# Recognition of a Micrococcales helix-turn-helix regulator by a minibinder

A phenylalanine at the start of a target helix was the most distinctive residue of this site, with side chains from both helices of the binder gathered around it. The target was a helix-turn-helix transcriptional regulator from Micrococcales, possibly a single domain of that protein, and the binder was a 73-residue minibinder. All structures and binding effects described here were computed, and only experiments could confirm them.

Target sequence: MDHTPAQELADKVAACILRSGRTKTSVADAAGIPHTTFNRKIKGHTEFTFAELLRIAAVLNVAPSTFTPYAFAVAS

Starting binder sequence: SLRRKRRLFLFFPMHYRYLEFREKEARKEGDEKRARDIREDMELVERKKRVLAKEIKAMEASGEEDEEEEEAA

Predicted complex (target, then binder):
């Protein structure tokens, strides 16, 4: 109940940002996402669009599947 | 690289299923605008998947399967 796929995706994105050593602001700027919007999405309140996830993955040099919630990644 | 494209190709169906889940939630909550936005994203995923599938087929047909670059980090 408390662990939704949307929250898991947001957490995975945040973890990748932390591991990259970049600031959330730097990543948001590079991905073309307004900072307030980025903060809401990274907290899991709203979801990233497909295009945003591809851009964030490119900025961080990771495969975008890194962000895929476990329930949807394992089924494949 | 072909390896990277094949990995990306696996991502599309996973994300499509995630978006389906989110669309159903939005409709259940009565948030028609969000549901419509998610459906648009689902259509983009399908379009990019089709393009990527053609790229992969072309690379396989040209024999690039024998000279893959590793980009995993």
């Amino acid at each position: 109940m408390d662990h939704t796929p949307a929250q898991e995706l947001a957490d995975k994105v945040a973890a990748c940002i932390l591991r990259s050593g970049r600031t959330k602001t730097s990543v948001a700027d590079a991905a073309g996402i307004p900072h307030t919007t980025f903060n809401r999405k990274i907290k899991g309140h709203t979801e990233f669009t497909f295009a945003e996830l591809l851009r964030i993955a490119a900025v961080l040099n990771v495969a975008p599947s890194t962000f895929t919630p476990y329930a949807f990644a394992v089924a494949s | 690289s072909l390896r990277r494209k094949r990995r990306l190709f696996l991502f599309f169906p996973m994300h499509y299923r995630y978006l389906e889940f989110r669309e159903k939630e939005a409709r259940k909550e009565g948030d028609e605008k969000r549901a419509r936005d998610i459906r648009e994203d689902m259509e983009l995923v399908e379009r990019k998947k089709r393009v990527l599938a053609k790229e992969i087929k072309a690379m396989e047909a040209s024999g690039e399967e024998d000279e893959e670059e590793e980009e995993a980090a």

That phenylalanine, target Phe50, initially met Phe11, Phe12 and His15 of the binder's first helix and Asp41, Leu44, Val45 and Lys48 of its second. Binder Tyr18 covered a nonpolar patch formed by target Pro5, Ala6, Leu9, Pro69 and Phe72, while binder Arg22 paired with target Glu47.

## Step 1: P13I, M14Q and S62A

Predicted affinity rose when P13I, M14Q and S62A were made together. Binder Met14 had rested against target Thr68, Phe72 and Ala73. Glutamine gave up Thr68 but added a hydrogen bond to the Ala73 backbone, while binder Arg17 lost its hydrogen bond and packing with target Phe72.

Binder positions 13 and 62 had no lasting target contact, although removing a proline may have steadied the first helix. The contributions could not be separated, and all three replacements entered the running best.

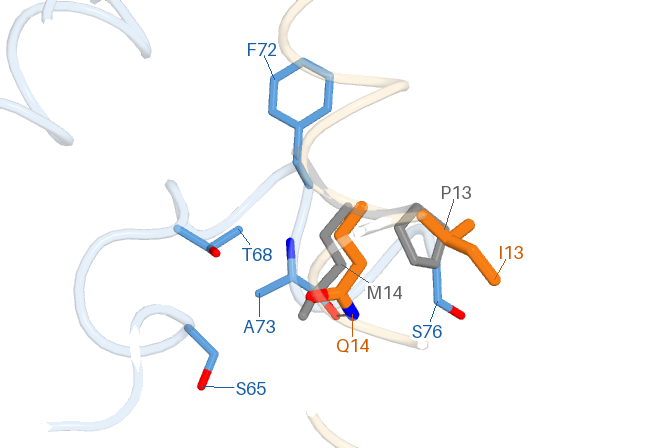
M14Q and P13I near target Thr68, Phe72 and Ala73, with old side chains in gray, new ones in orange and target residues in blue. Here and below, any dashes link polar atoms that lie close in one sampled model; the text follows the consensus of the predictions, so the two can differ.

## Step 2: V51T

V51T left predicted affinity essentially unchanged. Neither valine nor the similarly shaped, more polar threonine engaged the target from this position in the second helix, which probably explains the indifference. The running best kept valine.

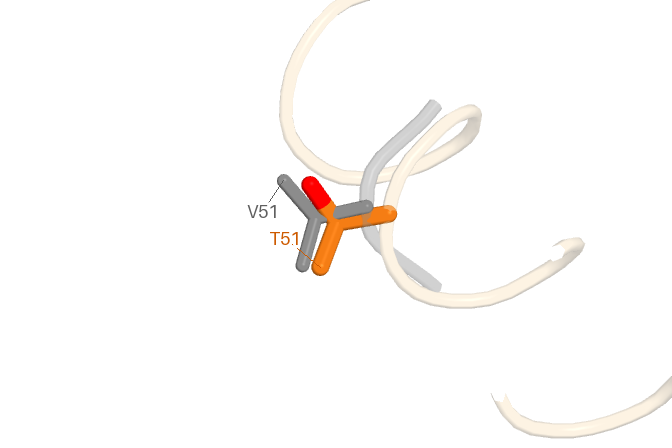
V51T, with no target residue near enough to be drawn.

## Step 3: F11M and Q14M

The pair F11M and Q14M was predicted to weaken binding greatly and was not kept. Binder Phe11 had lain against target Phe50, Pro64 and Ser65, but the variant could not be placed reliably on the target. Because the starting design had accommodated Met14, suspicion fell on the exchange of a rigid ring for a flexible chain at position 11.

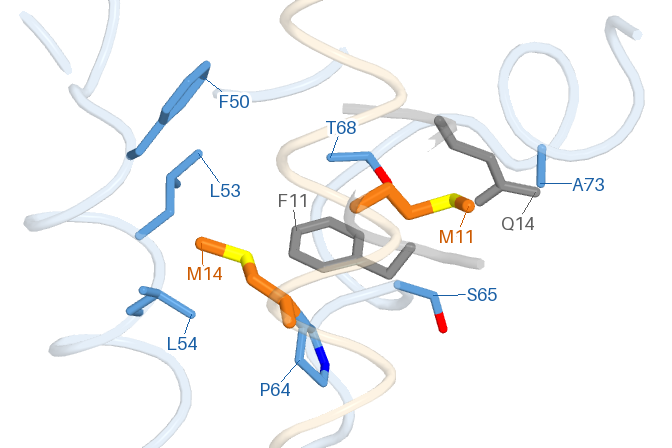
F11M and Q14M beside target Phe50, Pro64, Ser65, Thr68 and Ala73.

## Step 4: F11L and R17L

With F11L and R17L, predicted affinity fell sharply. No dependable arrangement of the complex emerged, and both were discarded. Binder Arg17 had only grazed target Phe72, Ala75 and Ser76, so the loss of the more closely engaged Phe11 ring seemed the likelier cause, though this step did not isolate it.

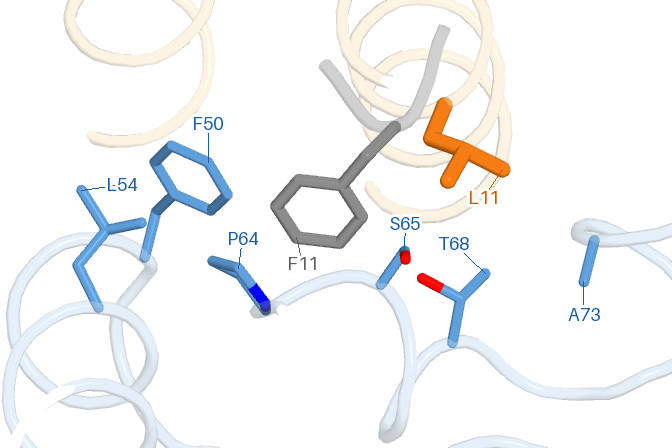
F11L near target Phe50, Leu54, Pro64 and Ser65.

## Step 5: H15E

The predicted effect of H15E alone was strongly negative. Binder His15 had leaned on target Phe50, whereas the glutamate variant had no well-defined binding mode. A carboxylate is costly to remove from water, and a negative charge may have been poorly tolerated beside this hydrophobic surface. Histidine stayed.

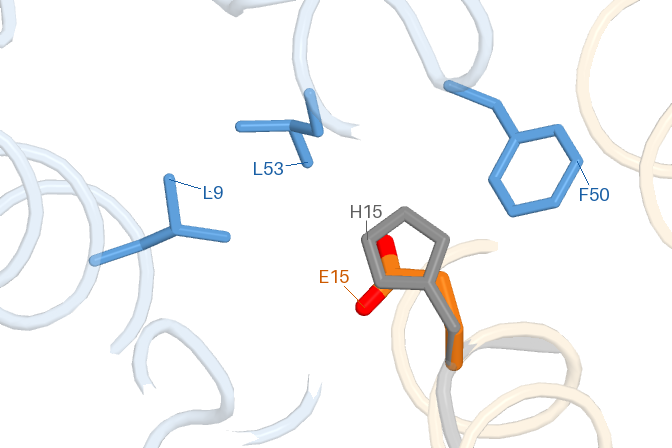
H15E, laid onto the earlier design's pose, near target Leu9, Phe50 and Leu53.

## Step 6: F11L and L44I

A variant carrying F11L and L44I was predicted to bind much more weakly and was set aside. Binder Leu11 still reached target Pro64 and Ser65 but not Phe50, and Ile44 in the second helix lost the Phe50 contact that leucine had made. A salt bridge in the running best, between binder Arg34 and target Glu47, also disappeared. Both replacements were hydrophobic, suggesting that shape and reach mattered as well as nonpolar character.

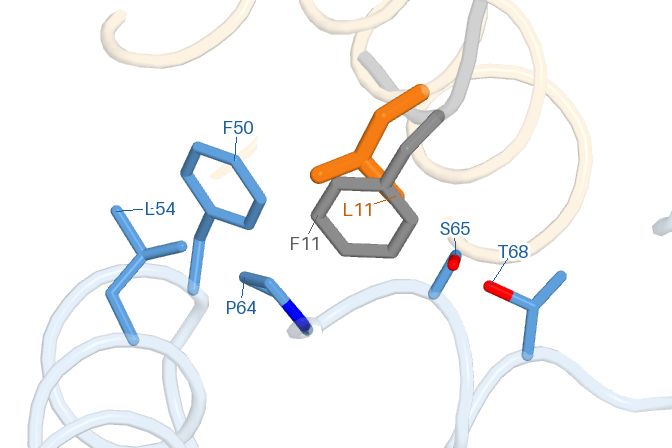
F11L with target Phe50, Pro64, Ser65 and Thr68.

## Step 7: F11S, Y18F and F21W

Together, F11S, Y18F and F21W were expected to reduce affinity, and none was retained. The small binder Ser11 touched only target Ser65. Binder Phe18 preserved the nonpolar contacts of the tyrosine, and Trp21, like Phe21, lay against target Pro5 and Phe72, although binder Arg22 slipped off target Ala6. The clearest loss of packing was at position 11, but the aromatic exchanges could not be judged separately.

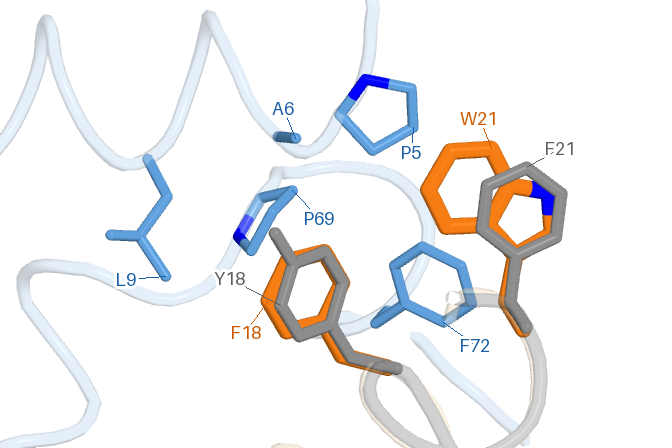
Y18F and F21W beside target Pro5, Ala6, Leu9, Pro69 and Phe72.

## Step 8: L8W, F11E and V45L

Predicted affinity dropped steeply with L8W, F11E and V45L, leaving the running best unchanged. Binder Leu8 had brushed target Pro64, and Phe11 and Val45 had both met target Phe50. The variant's position was too uncertain for its contacts to be read. A charge in place of the Phe11 ring was a plausible cause, as was added bulk at the other positions.

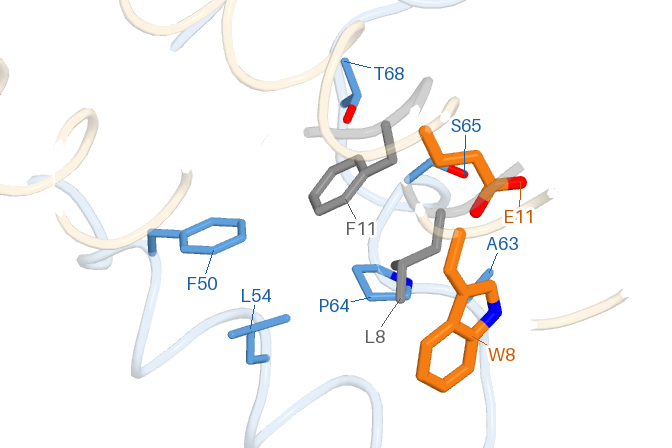
F11E and L8W near target Phe50, Leu54, Ala63 and Pro64.

## Step 9: H15I, Y18L and R34K

The combination of H15I, Y18L and R34K had a large negative predicted effect and was dropped. It altered binder residues facing different parts of the target: His15 at Phe50, Tyr18 on the patch around Leu9 and Pro69, and Arg34 at Glu47. Leucine may have covered that patch less well than a ring, but without a credible model of the complex the cause remained open.

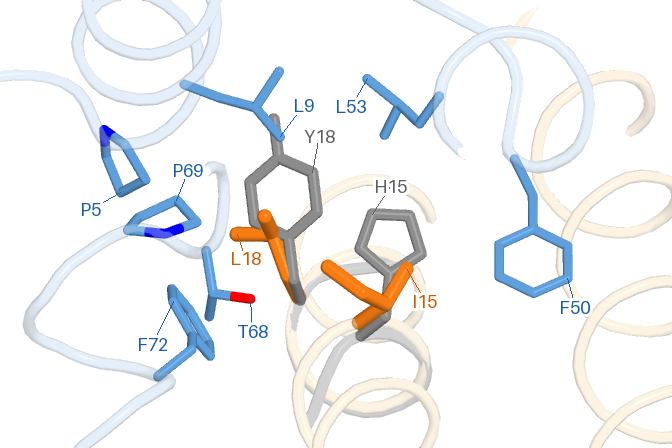
Y18L and H15I, superimposed on the earlier design's pose, with target Leu9, Phe50, Pro69 and Phe72.

## Step 10: L8F and R22K

L8F with R22K was predicted to weaken binding, so neither was kept. Binder Phe8 settled against target Pro64, which leucine had scarcely reached. Binder Lys22 reproduced arginine's contacts with target Ala6 and Glu47, including the salt bridge. The contacts did not explain the decline.

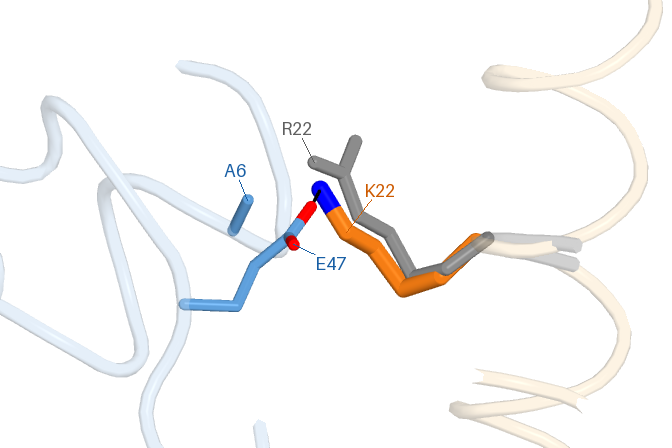
R22K beside target Ala6 and Glu47.

## Step 11: F11V

Predicted affinity fell with the single replacement F11V. Valine maintained contact with target Pro64 and Ser65 but did not reach Phe50. Binder Leu44 also left Phe50, and binder Arg34 lost its salt bridge to target Glu47. This step isolated the value of Phe11, which stayed in place, and suggested that its ring helped seat the second helix as well.

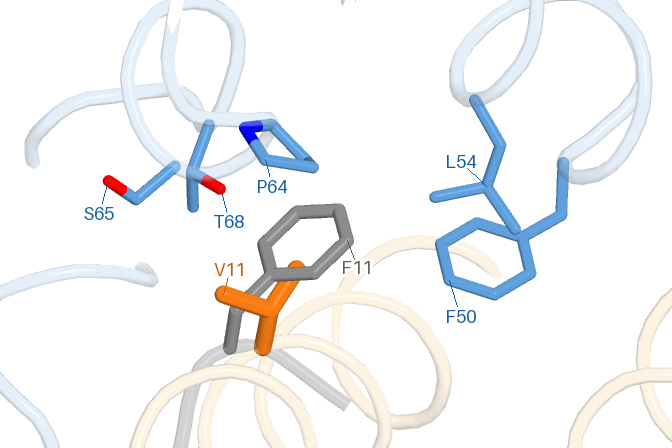
F11V near target Phe50, Leu54, Pro64 and Ser65.

## Step 12: F12L, H15I and R22T

After F12L, H15I and R22T, the binder was predicted to bind more weakly, and the running best stood. Binder Leu12 and Ile15 both still met target Phe50, but Phe11 no longer did. Binder Thr22 touched target Glu47 without being able to form a salt bridge, and it missed Ala6. These losses apparently outweighed renewed packing of binder Arg17 against target Phe72.

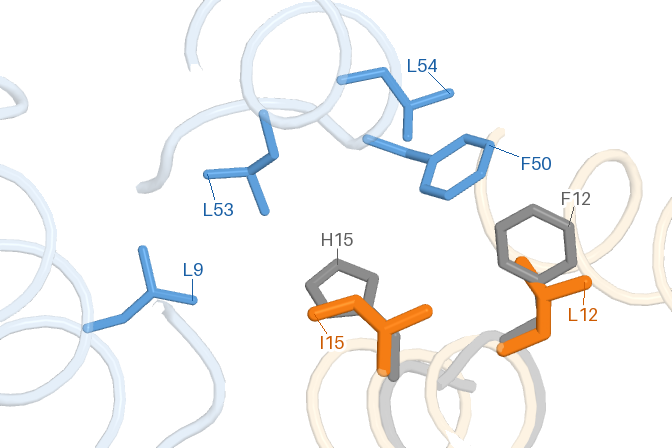
H15I and F12L with target Leu9, Phe50, Leu53 and Leu54.

## Step 13: L8F and F12M

The predicted effect of L8F and F12M was roughly neutral, and the pair was not adopted. Binder Phe8 reached target Leu54 and Pro64, while Met12 took over the contact with target Phe50. Unless opposing effects cancelled, position 12 did not need a ring and extra packing at position 8 brought little.

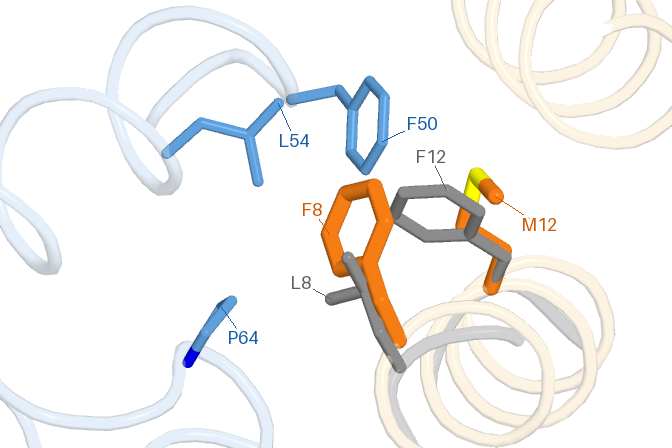
L8F and F12M beside target Phe50, Leu54 and Pro64.

## Step 14: H15D, D41N and L44Y

H15D, D41N and L44Y were expected to reduce affinity severely and were rejected. All three original residues had bordered target Phe50, with binder Asp41 also touching target Thr49 and accepting a hydrogen bond from the Phe50 backbone. The variant found no convincing placement. An acid at position 15 recalled H15E, though a weaker hydrogen bond from neutral asparagine or crowding by tyrosine could also have contributed.

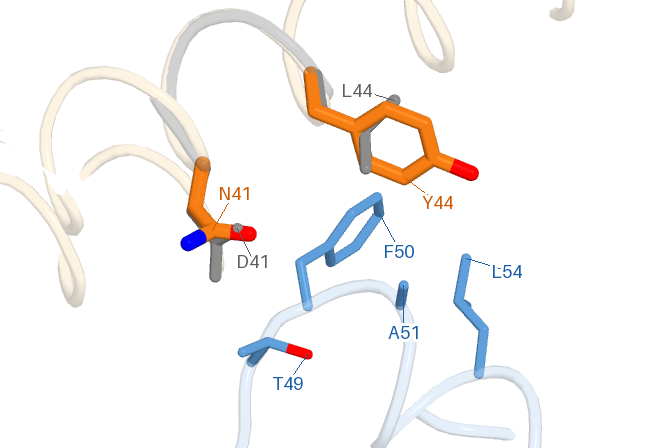
D41N and L44Y, laid onto the earlier design's pose, near target Thr49, Phe50, Ala51 and Leu54.

## Step 15: R22F and R34S

A large fall in predicted affinity followed R22F and R34S. Each binder arginine, one on each helix, had formed a salt bridge with target Glu47. Binder Phe22 lay against target Pro5 and Ala6 instead, and Ser34 made no persistent contact. Nonpolar packing seemed a poor substitute for charge pairing here, and both arginines were retained.

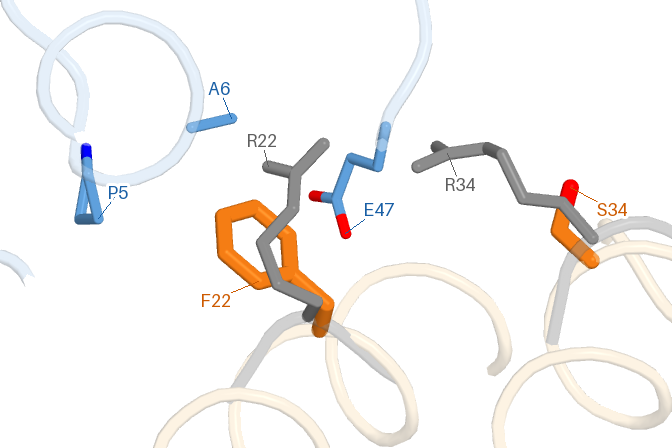
R22F and R34S with target Pro5, Ala6 and Glu47.

## Step 16: F12T

On its own, F12T was predicted to strengthen binding, and it joined the running best. Threonine remained against target Phe50, although binder His15 and Leu44 lost their contacts with that ring. In the new model, binder Phe11 reached target Leu53 and Leu54 in addition to its earlier partners. One possible reading is that a smaller neighbour let Phe11 sit deeper, but the contacts did not establish this.

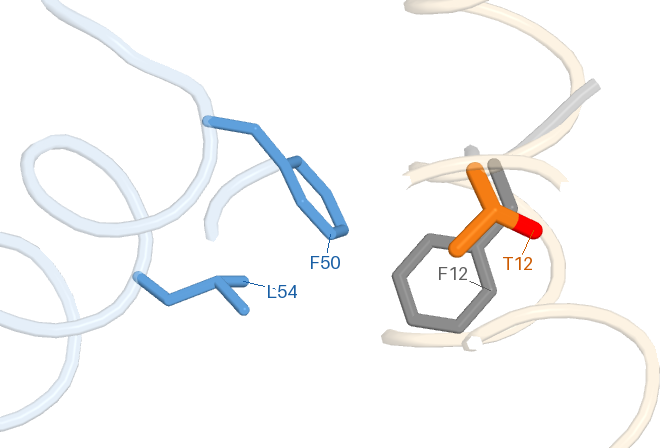
F12T beside target Phe50 and Leu54.

## Step 17: R7L and F11K

Against the new running best, R7L and F11K had a strongly negative predicted effect, and neither was carried forward. The modelled complex became too uncertain to interpret. Binder Arg7 had only skimmed target Ala63, whereas Phe11 had nestled among target Phe50, Leu53, Leu54, Pro64 and Ser65. That largely nonpolar pocket probably suited a positive charge no better than a negative one.

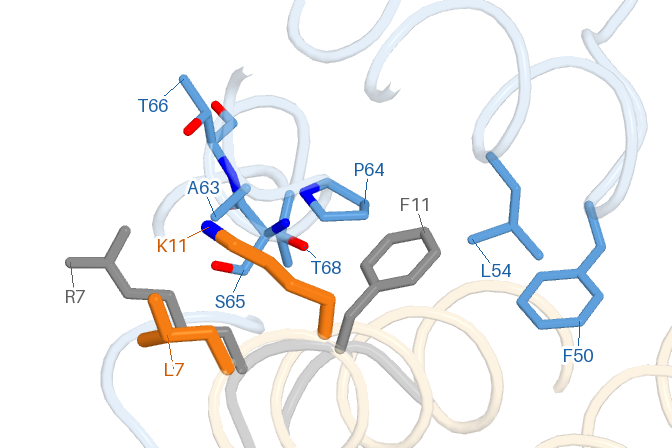
F11K and R7L, superimposed on the earlier design's pose, near target Phe50, Leu54, Ala63 and Pro64.

## Step 18: F11Y and V45Y

With F11Y and V45Y, the design was predicted to bind far more weakly and was discarded. Binder Tyr11 kept target Pro64 and Ser65 but lost Phe50, Leu53 and Leu54. Binder Tyr45 still met target Phe50, which Thr12 left and Leu44 regained. New contacts from binder Gln14 to target Phe72 and from binder Tyr18 to target Glu47 did not compensate. Either the hydroxyl at position 11 or the bulk at position 45 may have displaced the ring from its pocket.

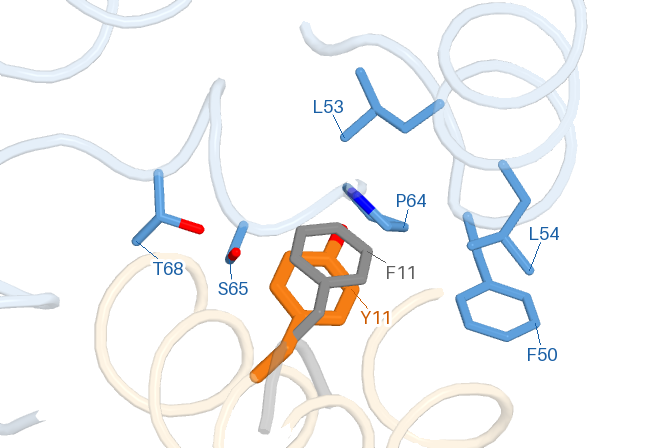
F11Y with target Phe50, Leu53, Leu54, Pro64 and Ser65.

## Step 19: Q14M and A26F

Q14M and A26F together were expected to enhance affinity, and both entered the running best. Binder Gln14 had touched target Thr68 and Ala73, hydrogen bonding to the former and to the backbone of the latter. Methionine traded those bonds for broader packing across target Ser65, Thr68, Phe72, Ala73 and Val74. This may explain the gain, although binder Phe26, on the first helix without a stable target contact, could have acted indirectly.

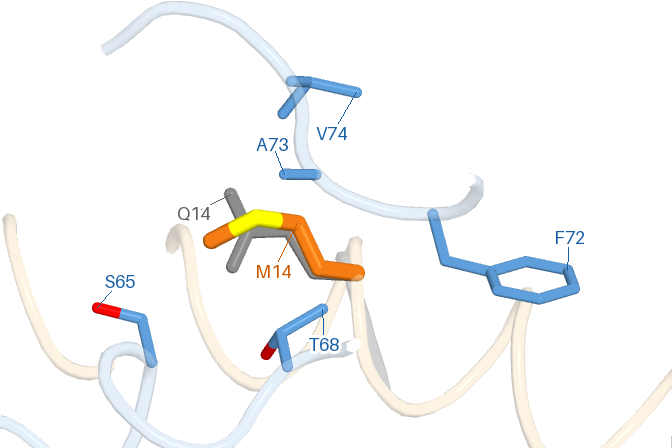
Q14M among target Ser65, Thr68, Phe72, Ala73 and Val74.

## The resulting design

The design from step 19 was the best overall and was predicted to bind much more tightly than the starting binder. It carried F12T, P13I, A26F and S62A, with position 14 restored to methionine, and its interface was modelled with confidence.

Final binder sequence: SLRRKRRLFLFTIMHYRYLEFREKEFRKEGDEKRARDIREDMELVERKKRVLAKEIKAMEAAGEEDEEEEEAA

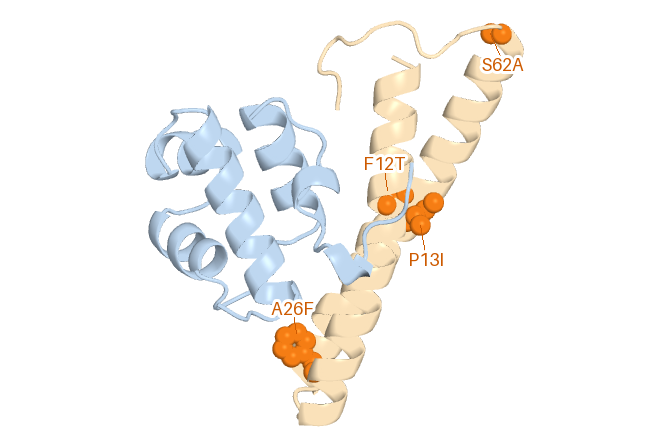
The final complex, with the target in pale blue, the binder in pale orange and side chains that differ from the start as orange spheres.

## What this target wanted from a binder

The predictions most consistently favored phenylalanine at binder position 11, in the pocket formed by target Phe50, Leu53, Leu54, Pro64 and Ser65. Every variant that replaced it fared worse, although only valine was tested alone. At neighbouring position 12, the smaller threonine was preferred to phenylalanine. Binder Val45 and Lys48 completed the enclosure of target Phe50, with binder Asp41 hydrogen bonded to its backbone.

Further along the first helix, the favored design placed aromatic Tyr18 and Phe21 on the patch around target Pro5 and Phe72, and Arg17 against the Phe72 backbone. Methionine at binder position 14 packed broadly, but improvements accompanied both its removal and its return, so its advantage over glutamine remained unproven. The predictions also favored keeping positive charge opposite target Glu47, supplied in the final model by binder Arg22.

The changes to avoid, by these predictions, were smaller, polar or charged residues at binder position 11, acids at position 15, and the joint removal of Arg22 and Arg34.